Designing a nanobody against a VOC domain-containing protein from Chloroflexota

The chemical problem at this site was to cover a surface that mixed greasy and polar groups. A helix offered small hydrophobic patches among charged and hydrogen-bonding side chains, with a strand and acidic loop residues close by. A binder had to bury the hydrocarbon without stranding the polar groups.

The target, a VOC domain-containing protein from Chloroflexota, had this sequence: MLNKITGIIIWTDQLDIMVNFYKNLLGLTVHSIRPNFVTFDLGGERFNIGTHDKVFGMAKDPYRIMLNFEVDDIYEISNKLLANNISFLREPEKEHWGGLVATFSDPDGNILQLLQQK

The starting nanobody was: QVKLEESGGGLVQAGGSLRLSCAASERFDNAVLNAWFRQAPGAEREFVAVIGWYGDRTYYADSVKGRFTISRDNAKVTVYLQMNNLKREDTAVYFCAVLRRKRRGGLTTVDTYWGQGTQVTVSS

Computed backbone of the complex, before any changes:
Amino acid sequence: MLNKITGIIIWTDQLDIMVNFYKNLLGLTVHSIRPNFVTFDLGGERFNIGTHDKVFGMAKDPYRIMLNFEVDDIYEISNKLLANNISFLREPEKEHWGGLVATFSDPDGNILQLLQQK
Amino acid sequence: QVKLEESGGGLVQAGGSLRLSCAASERFDNAVLNAWFRQAPGAEREFVAVIGWYGDRTYYADSVKGRFTISRDNAKVTVYLQMNNLKREDTAVYFCAVLRRKRRGGLTTVDTYWGQGTQVTVSS
């Protein structure tokens, strides 16, 4: 049986731009840096960004897989993102189950979501 | 168009304090964020602090956190940056920005209006 998801890999053809976004704008902590593969620590798991021979350009189906990031204060993070020219598909909104979510894109057009628990 | 007028810059010794002010021509409603950016010679303009939207929530760049405080006075239509414990690395032109939230094509984004900038020089 599968036990848990232990990490993710985002493949890209614009490594520096993607790494800068996740590191500096989203504030992920760098674990290791290699020429074509950068690993972040996030909540005890591996969040990886690397180049891959078969990956080019923008996300073709950006809603297919959506990463959800838990945050402590969705409004503080959203203010930072707006100040740094990130557009929101969904600005912070309360969901019917009581939590708050906001939705935006990374530089490759992958759709990302922030989640603040009730 | 929003017009912005910064003041309070100048020369200060390391460890000193300055308070920047930015007067805006249009009131701050719940769709407006106020921010400070700075640009050192030969560098790109970098984010310093933002305030507003959802009850004047703030966010600070790591390099200034704990030393700088952004605030605003909606009655005076003015945003402030209190800068304490200044370092030589804080030397830059500081720009006030007003970010007006808008919806366009199903996206929430901002129109950004910039001031002319005020020089802050920190000597040791």

All the complexes here were computer models, and every binding outcome was a prediction drawn from them rather than a measurement. Numbering runs sequentially along each chain, with no antibody scheme.

At the outset, the binder's CDR2 lay along the target helix from Tyr75 to Asn84, helped by CDR1 and the framework, while CDR3 reached the strand at Phe88 and Leu89. Each candidate was made from the current lead, initially the starting design. Replaced residues always belong to the binder, and the residues they touched to the target.

Candidate 1. We begin in CDR3, with Leu107 to Arg and Thr109 to Ser. The leucine had rested on the target's Ser87 and Leu89, and the threonine had hydrogen-bonded to Ser87. Predicted binding was essentially unchanged, so the starting design stayed. Arg107 kept the packing and added hydrogen bonds to Ser87 and Ser105, while Ser109 touched Ser87 without bonding to it. Gain and loss may have cancelled.

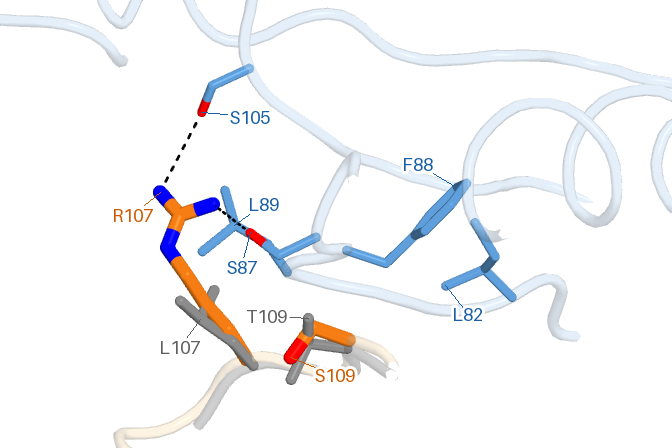
Leu107 to Arg and Thr109 to Ser near the target's Ser87, Leu89 and Ser105, with old side chains gray, new ones orange and target residues blue. Each close-up shows one of several predicted models, with close polar atoms joined by dashes; only those that persist from model to model count as bonds in the text.

Candidate 2. Also in CDR3 came Leu99 to Val and Thr112 to Gly. Leu99 had packed against the target's Ala83, and Thr112 had only grazed Asn85. The calculation strongly disfavored this pair, which yielded no reliable complex. Valine may have been too short to reach Ala83, or glycine may have loosened the loop.

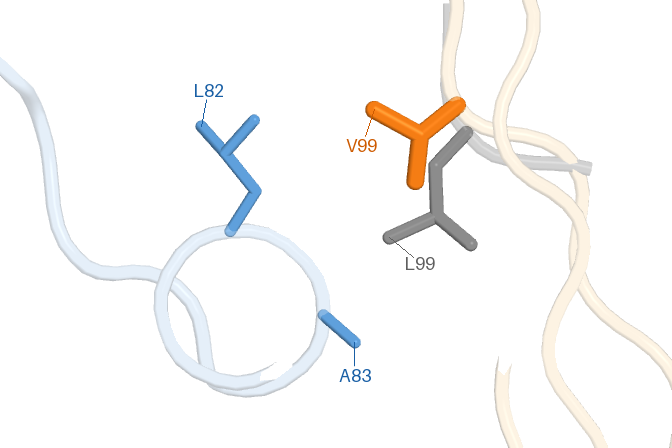
Leu99 to Val, overlaid on the earlier pose, beside the target's Leu82 and Ala83.

Candidate 3. Next were Val50 to Leu in CDR2 and Val110 to Lys in CDR3. Both valines had sat on the target helix, the first at Asn79 and Ala83, the second at Leu82. The candidate was predicted to bind far worse, and its position on the target was uncertain. Leucine might have crowded a close fit, and lysine would have brought charge to a greasy contact.

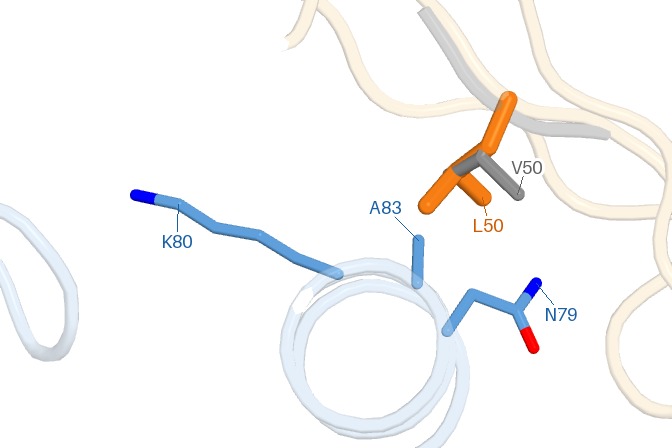
Val50 to Leu, overlaid on the earlier pose, with the target's Asn79, Lys80 and Ala83.

Candidate 4. This one paired Leu99 to Met with Leu107 to Arg, at CDR3 positions that had touched the target's Ala83 and its Ser87 and Leu89, respectively. The pair was expected to enhance affinity, and it became the current lead. Met99 still covered Ala83. Arg107 lay along Ser87, Phe88 and Leu89, hydrogen-bonding to Ser105 and to both the side chain and backbone of Ser87. The binder's Phe47 gained contact with Asn84, though its Thr109 lost the bond to Ser87. Arginine's long stem and polar tip plausibly suited this mixed surface, but neither replacement was tested alone.

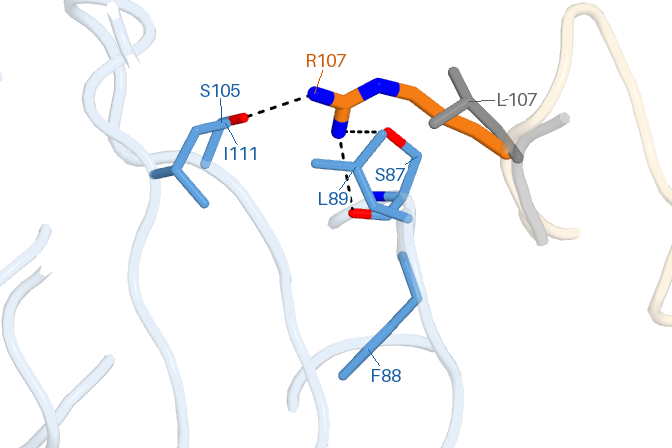
Leu107 to Arg among the target's Ser87, Phe88, Leu89 and Ser105.

Candidate 5. The replacements were Gly52 to Lys in CDR2 and Thr109 to Phe in CDR3. The glycine's backbone had hydrogen-bonded to the target's Asn79, and the threonine had leaned on Ser87. Predicted binding was sharply reduced. Lys52 touched Asn79 without that bond, and Phe109 stayed against Ser87. The binder's Arg57 and Tyr59 lost contact with Glu76 and Ile77, respectively, suggesting that added bulk had shifted CDR2.

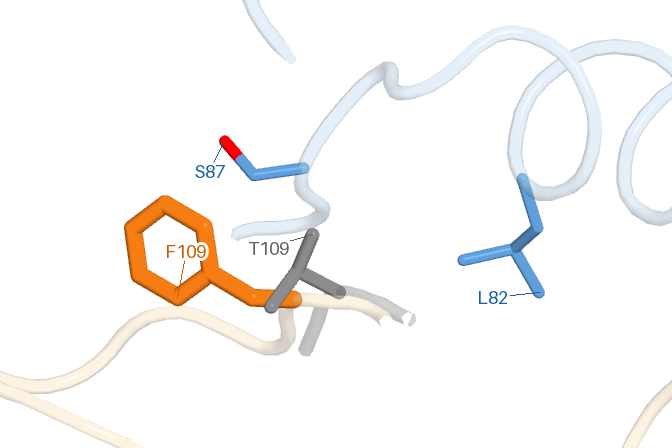
Thr109 to Phe beside the target's Leu82 and Ser87.

Candidate 6. Here we had Leu33 to Asn in CDR1 and Trp53 to Asn in CDR2. Leu33 had covered the target's Asn79 and Leu82, whereas Trp53, in the current lead, only brushed Asn79 and Glu91. By the model, this candidate was much less likely to bind. No dependable pose emerged, perhaps because a polar amide made a poor cover for Leu82.

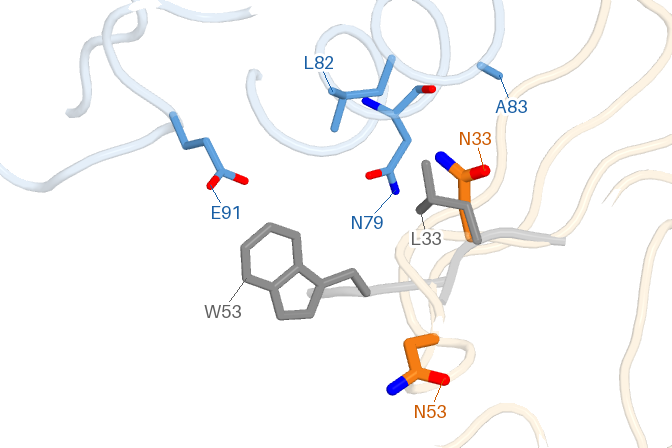
Leu33 to Asn and Trp53 to Asn, overlaid on the earlier pose, near the target's Asn79, Leu82 and Glu91.

Candidate 7. Leu33 to Ala came with Arg57 to Glu in CDR2. The leucine had touched the target's Asn79 and Leu82, while the arginine had lain across Asp73, Tyr75 and Glu76, forming a salt bridge with Asp73. These replacements were expected to reduce affinity. Ala33 had no lasting contact, and Glu57, despite a backbone hydrogen bond to Asn79, put negative charge next to Asp73. Lost packing and repulsion probably outweighed new contacts from the binder's Trp53 and Tyr54.

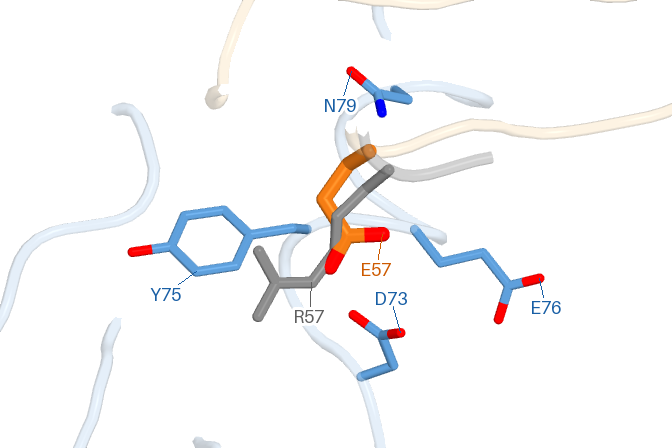
Arg57 to Glu with the target's Asp73, Tyr75, Glu76 and Asn79.

Candidate 8. This candidate combined Arg57 to Val with Arg101 to Gln in CDR3. Arg57 had paired with the target's Asp73, and Arg101 had been only marginally in touch with Glu91. The calculation heavily disfavored it and could not place it with confidence. Removing positive charge near both acidic residues was a possible cause.

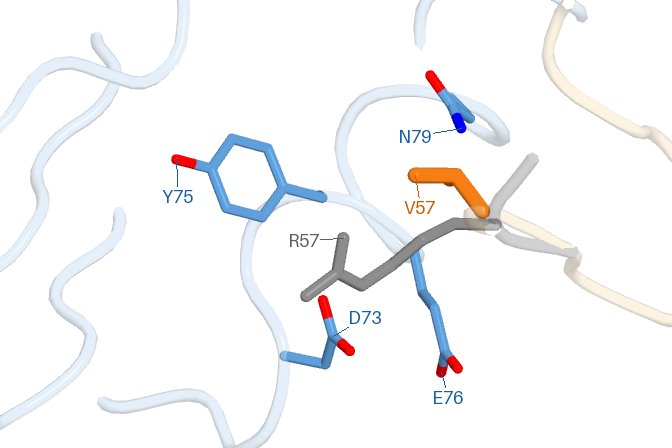
Arg57 to Val, overlaid on the earlier pose, near the target's Asp73, Tyr75 and Glu76.

Candidate 9. Trp53 to Arg, Arg101 to His and Thr109 to Arg came together. The first two positions had skimmed the target's Glu91, Trp53 also Asn79, and Thr109 had rested on Ser87. Predicted binding was greatly reduced, with no settled pose. Arginine may have been too large at position 109, but the light original contacts offered little explanation.

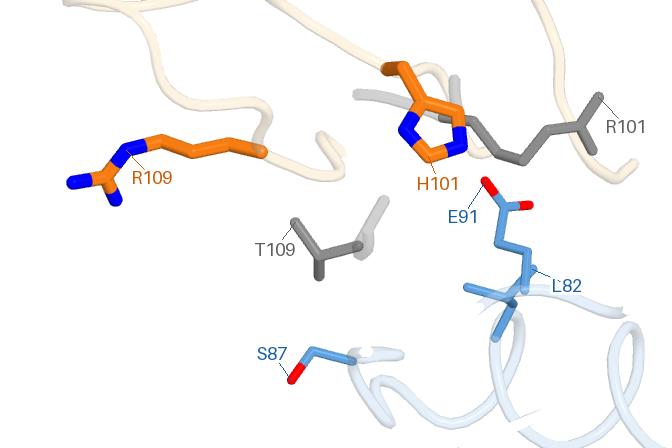
Arg101 to His and Thr109 to Arg, overlaid on the earlier pose, with the target's Leu82, Ser87 and Glu91.

Candidate 10. In CDR2, Arg57 to Leu was joined by Tyr59 to Phe. Arg57 had supplied the salt bridge to the target's Asp73, and Tyr59 had spanned Glu76, Ile77 and Lys80. The pair was predicted to bind much worse and gave no trustworthy complex. Losing both a charge and a hydroxyl probably left this stretch too greasy for the charged end of the helix.

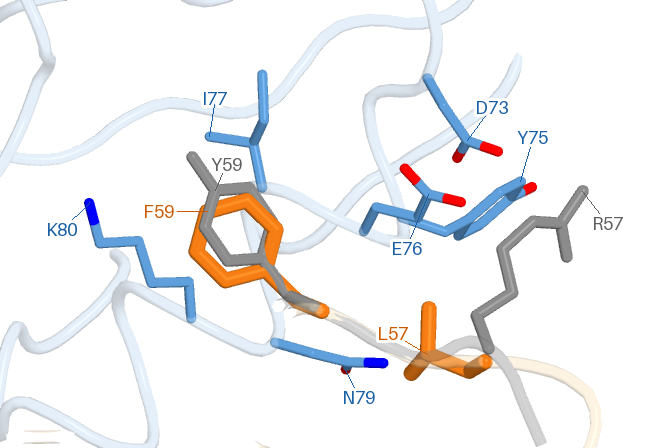
Arg57 to Leu and Tyr59 to Phe, overlaid on the earlier pose, along the target's Asp73, Glu76, Ile77 and Lys80.

Candidate 11. Arg57 to Lys, at the salt bridge to the target's Asp73, accompanied Arg103 to Lys and Gly106 to Arg, CDR3 positions that had hardly reached Phe88 and Leu89. The model made this candidate less likely to bind. Lys57 kept the bridge and gained a backbone hydrogen bond to Asn79, Lys103 paired with Glu91, and Arg106 stayed peripheral. However, the binder's Arg107 lost its bond to the Ser87 backbone and its packing on Ser87 and Phe88. A disturbed CDR3 may have cost more than the new bonds returned.

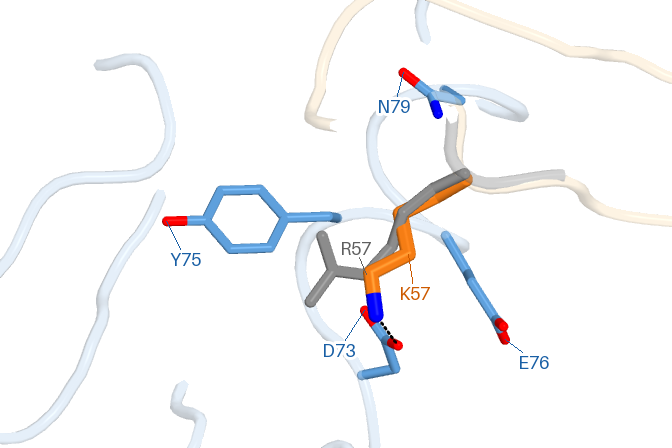
Arg57 to Lys with the target's Asp73, Tyr75, Glu76 and Asn79.

Candidate 12. Next, Arg57 to Leu was paired with Tyr59 to Lys. The old side chains had together covered the target's Asp73, Tyr75, Glu76, Ile77 and Lys80. The replacements were expected to reduce affinity severely, and the pose was left undetermined. A lysine at position 59 apparently could not make up for losing both the original salt bridge and the aromatic ring.

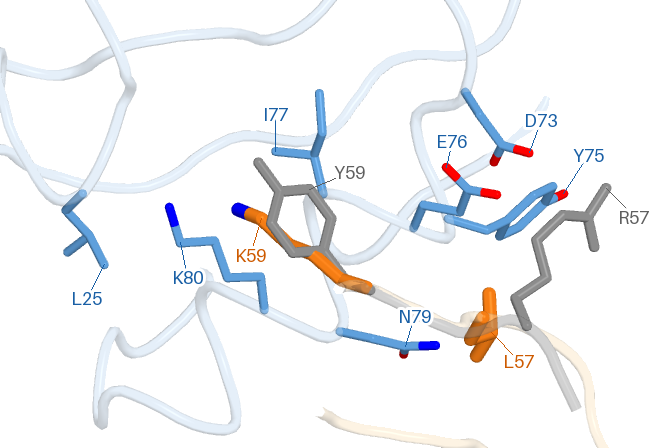
Arg57 to Leu and Tyr59 to Lys, overlaid on the earlier pose, near the target's Asp73, Glu76, Ile77 and Lys80.

Candidate 13. This one carried Thr58 to Asn, Tyr59 to Arg and Thr112 to Phe. The threonines had grazed the target's Glu76 and Asn85, respectively, while Tyr59 had lain on Glu76, Ile77 and Lys80. It was strongly disfavored by the calculation, with no credible docking. Because Arg57 was retained this time, suspicion fell on the loss of the tyrosine, though the other replacements could have contributed.

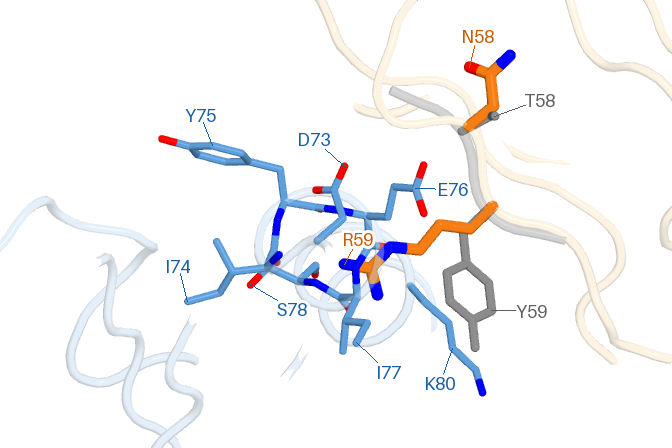
Tyr59 to Arg and Thr58 to Asn, overlaid on the earlier pose, beside the target's Glu76, Ile77 and Lys80.

Candidate 14. Gly55 to Arg in CDR2 was combined with Thr109 to Ser. The glycine had made no lasting target contact, and the threonine had touched Ser87. Predicted binding was improved, making this the current lead. Arg55 lay against the target's Tyr75 and hydrogen-bonded to it, while Ser109 stayed on Ser87. The binder's Tyr54 gained contacts with Ser78 and Leu82 and a backbone bond to Asn79, as Gly52 lost its own bond there and Phe47 and Arg57 shed some packing. The new hold on Tyr75 and the reseated CDR2 were plausible reasons, although a contribution from serine could not be excluded.

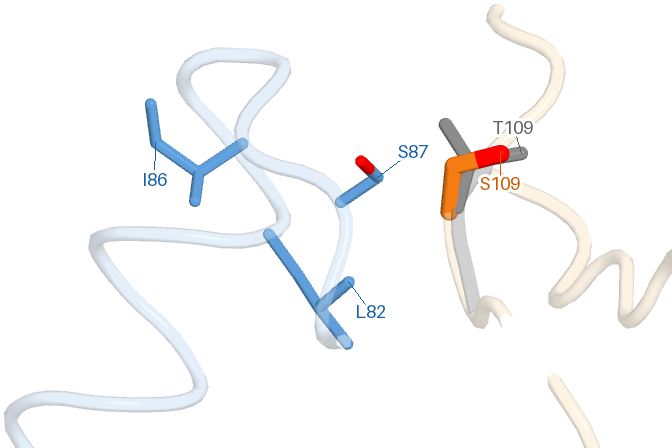
Thr109 to Ser beside the target's Leu82, Ile86 and Ser87.

Candidate 15. The replacements were Trp53 to Leu, Arg57 to Lys and, in CDR3, Arg100 to Lys. By now the backbones of Trp53 and Arg57 both hydrogen-bonded to the target's Asn79. Arg57 also bridged to Asp73 and touched Tyr75 and Glu76, while Arg100 had no stable partner. This candidate was predicted to bind better and took over as the current lead. Leu53 and Lys57 preserved those interactions, and Lys100 stayed clear of the target, so the contacts did not explain the gain. Lysine was evidently acceptable at position 57, which pointed toward CDR3 as the trouble in candidate 11.

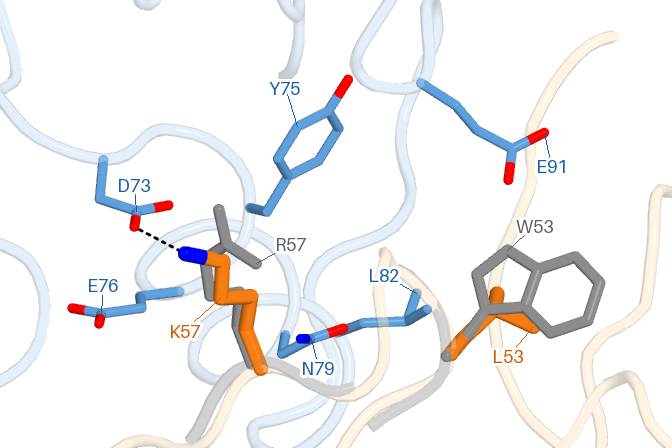
Arg57 to Lys and Trp53 to Leu with the target's Asp73, Tyr75, Glu76 and Asn79.

Candidate 16. Val50 to Ile came with Gly52 to Ser and Gly106 to Glu. Val50 had sat on the target's Asn79 and Ala83, Gly52 had skimmed Asn79, and Gly106 had lain at the edge of Phe88 and Leu89. By the model, binding became far less likely. Glu106 reached Leu89 and Ser52 remained marginal, but Ile50 kept only Ala83. The binder's Leu33 lost Leu82, and its Phe47 lost Lys80 and Asn84. Extra bulk may have eased the binder off the helix.

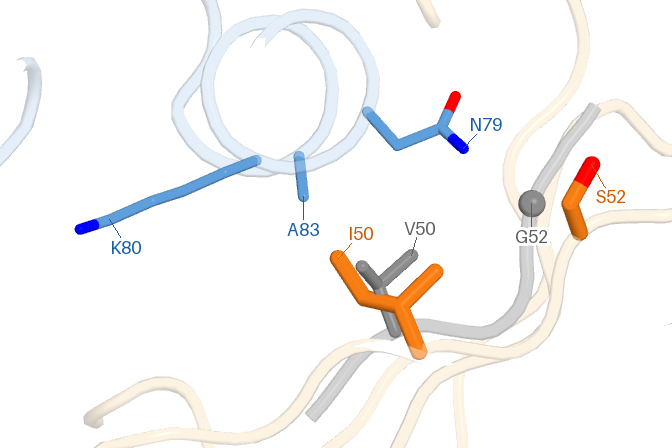
Val50 to Ile and Gly52 to Ser facing the target's Asn79, Lys80 and Ala83.

The best design was therefore candidate 15, which carried forward the replacements of candidates 4 and 14. It was predicted to bind far better than the starting nanobody, with a confidently modeled interface.

Its sequence was: QVKLEESGGGLVQAGGSLRLSCAASERFDNAVLNAWFRQAPGAEREFVAVIGLYRDKTYYADSVKGRFTISRDNAKVTVYLQMNNLKREDTAVYFCAVMKRKRRGGRTSVDTYWGQGTQVTVSS

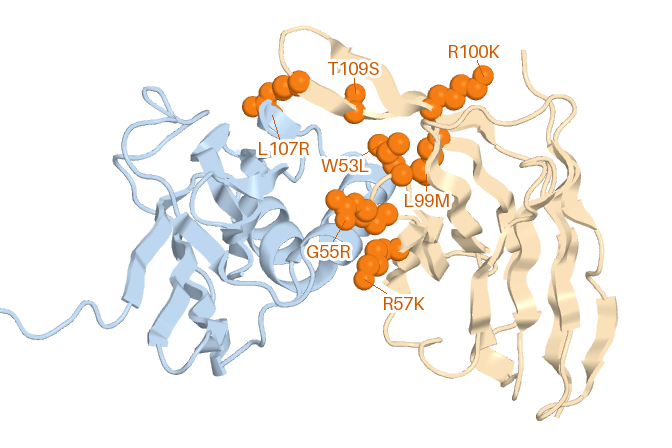
The whole final complex, with the target pale blue, the binder pale orange and side chains differing from the start as orange spheres.

So what did this target want? Along its helix, the predictions favored close-fitting hydrophobic side chains: the binder's Leu33 and Val110 on Leu82, and Val50 and Met99 on Ala83. They favored a CDR2 backbone near enough to hydrogen-bond with Asn79, with Tyr54 spread from Tyr75 to Pro92 and Tyr59 over Glu76, Ile77 and Lys80. Around the edges, they favored long, positive side chains on the binder: Arg55 on Tyr75, lysine or arginine at 57 for Asp73, Arg101 for Glu91, and Arg107 across Ser87 to Leu89 and Ser105. The binder's Thr108 also paired its backbone with Phe88 and bonded to Glu91, though it was never varied.

The predictions disfavored candidates with extra bulk at binder positions 50, 52 or 109, shorter or polar side chains on the hydrophobic patch, an acidic or uncharged residue at 57, or any substitute tried for Tyr59 or Gly106. Since replacements always came in groups, these preferences were inferences from computed patterns, and real binding remained untested.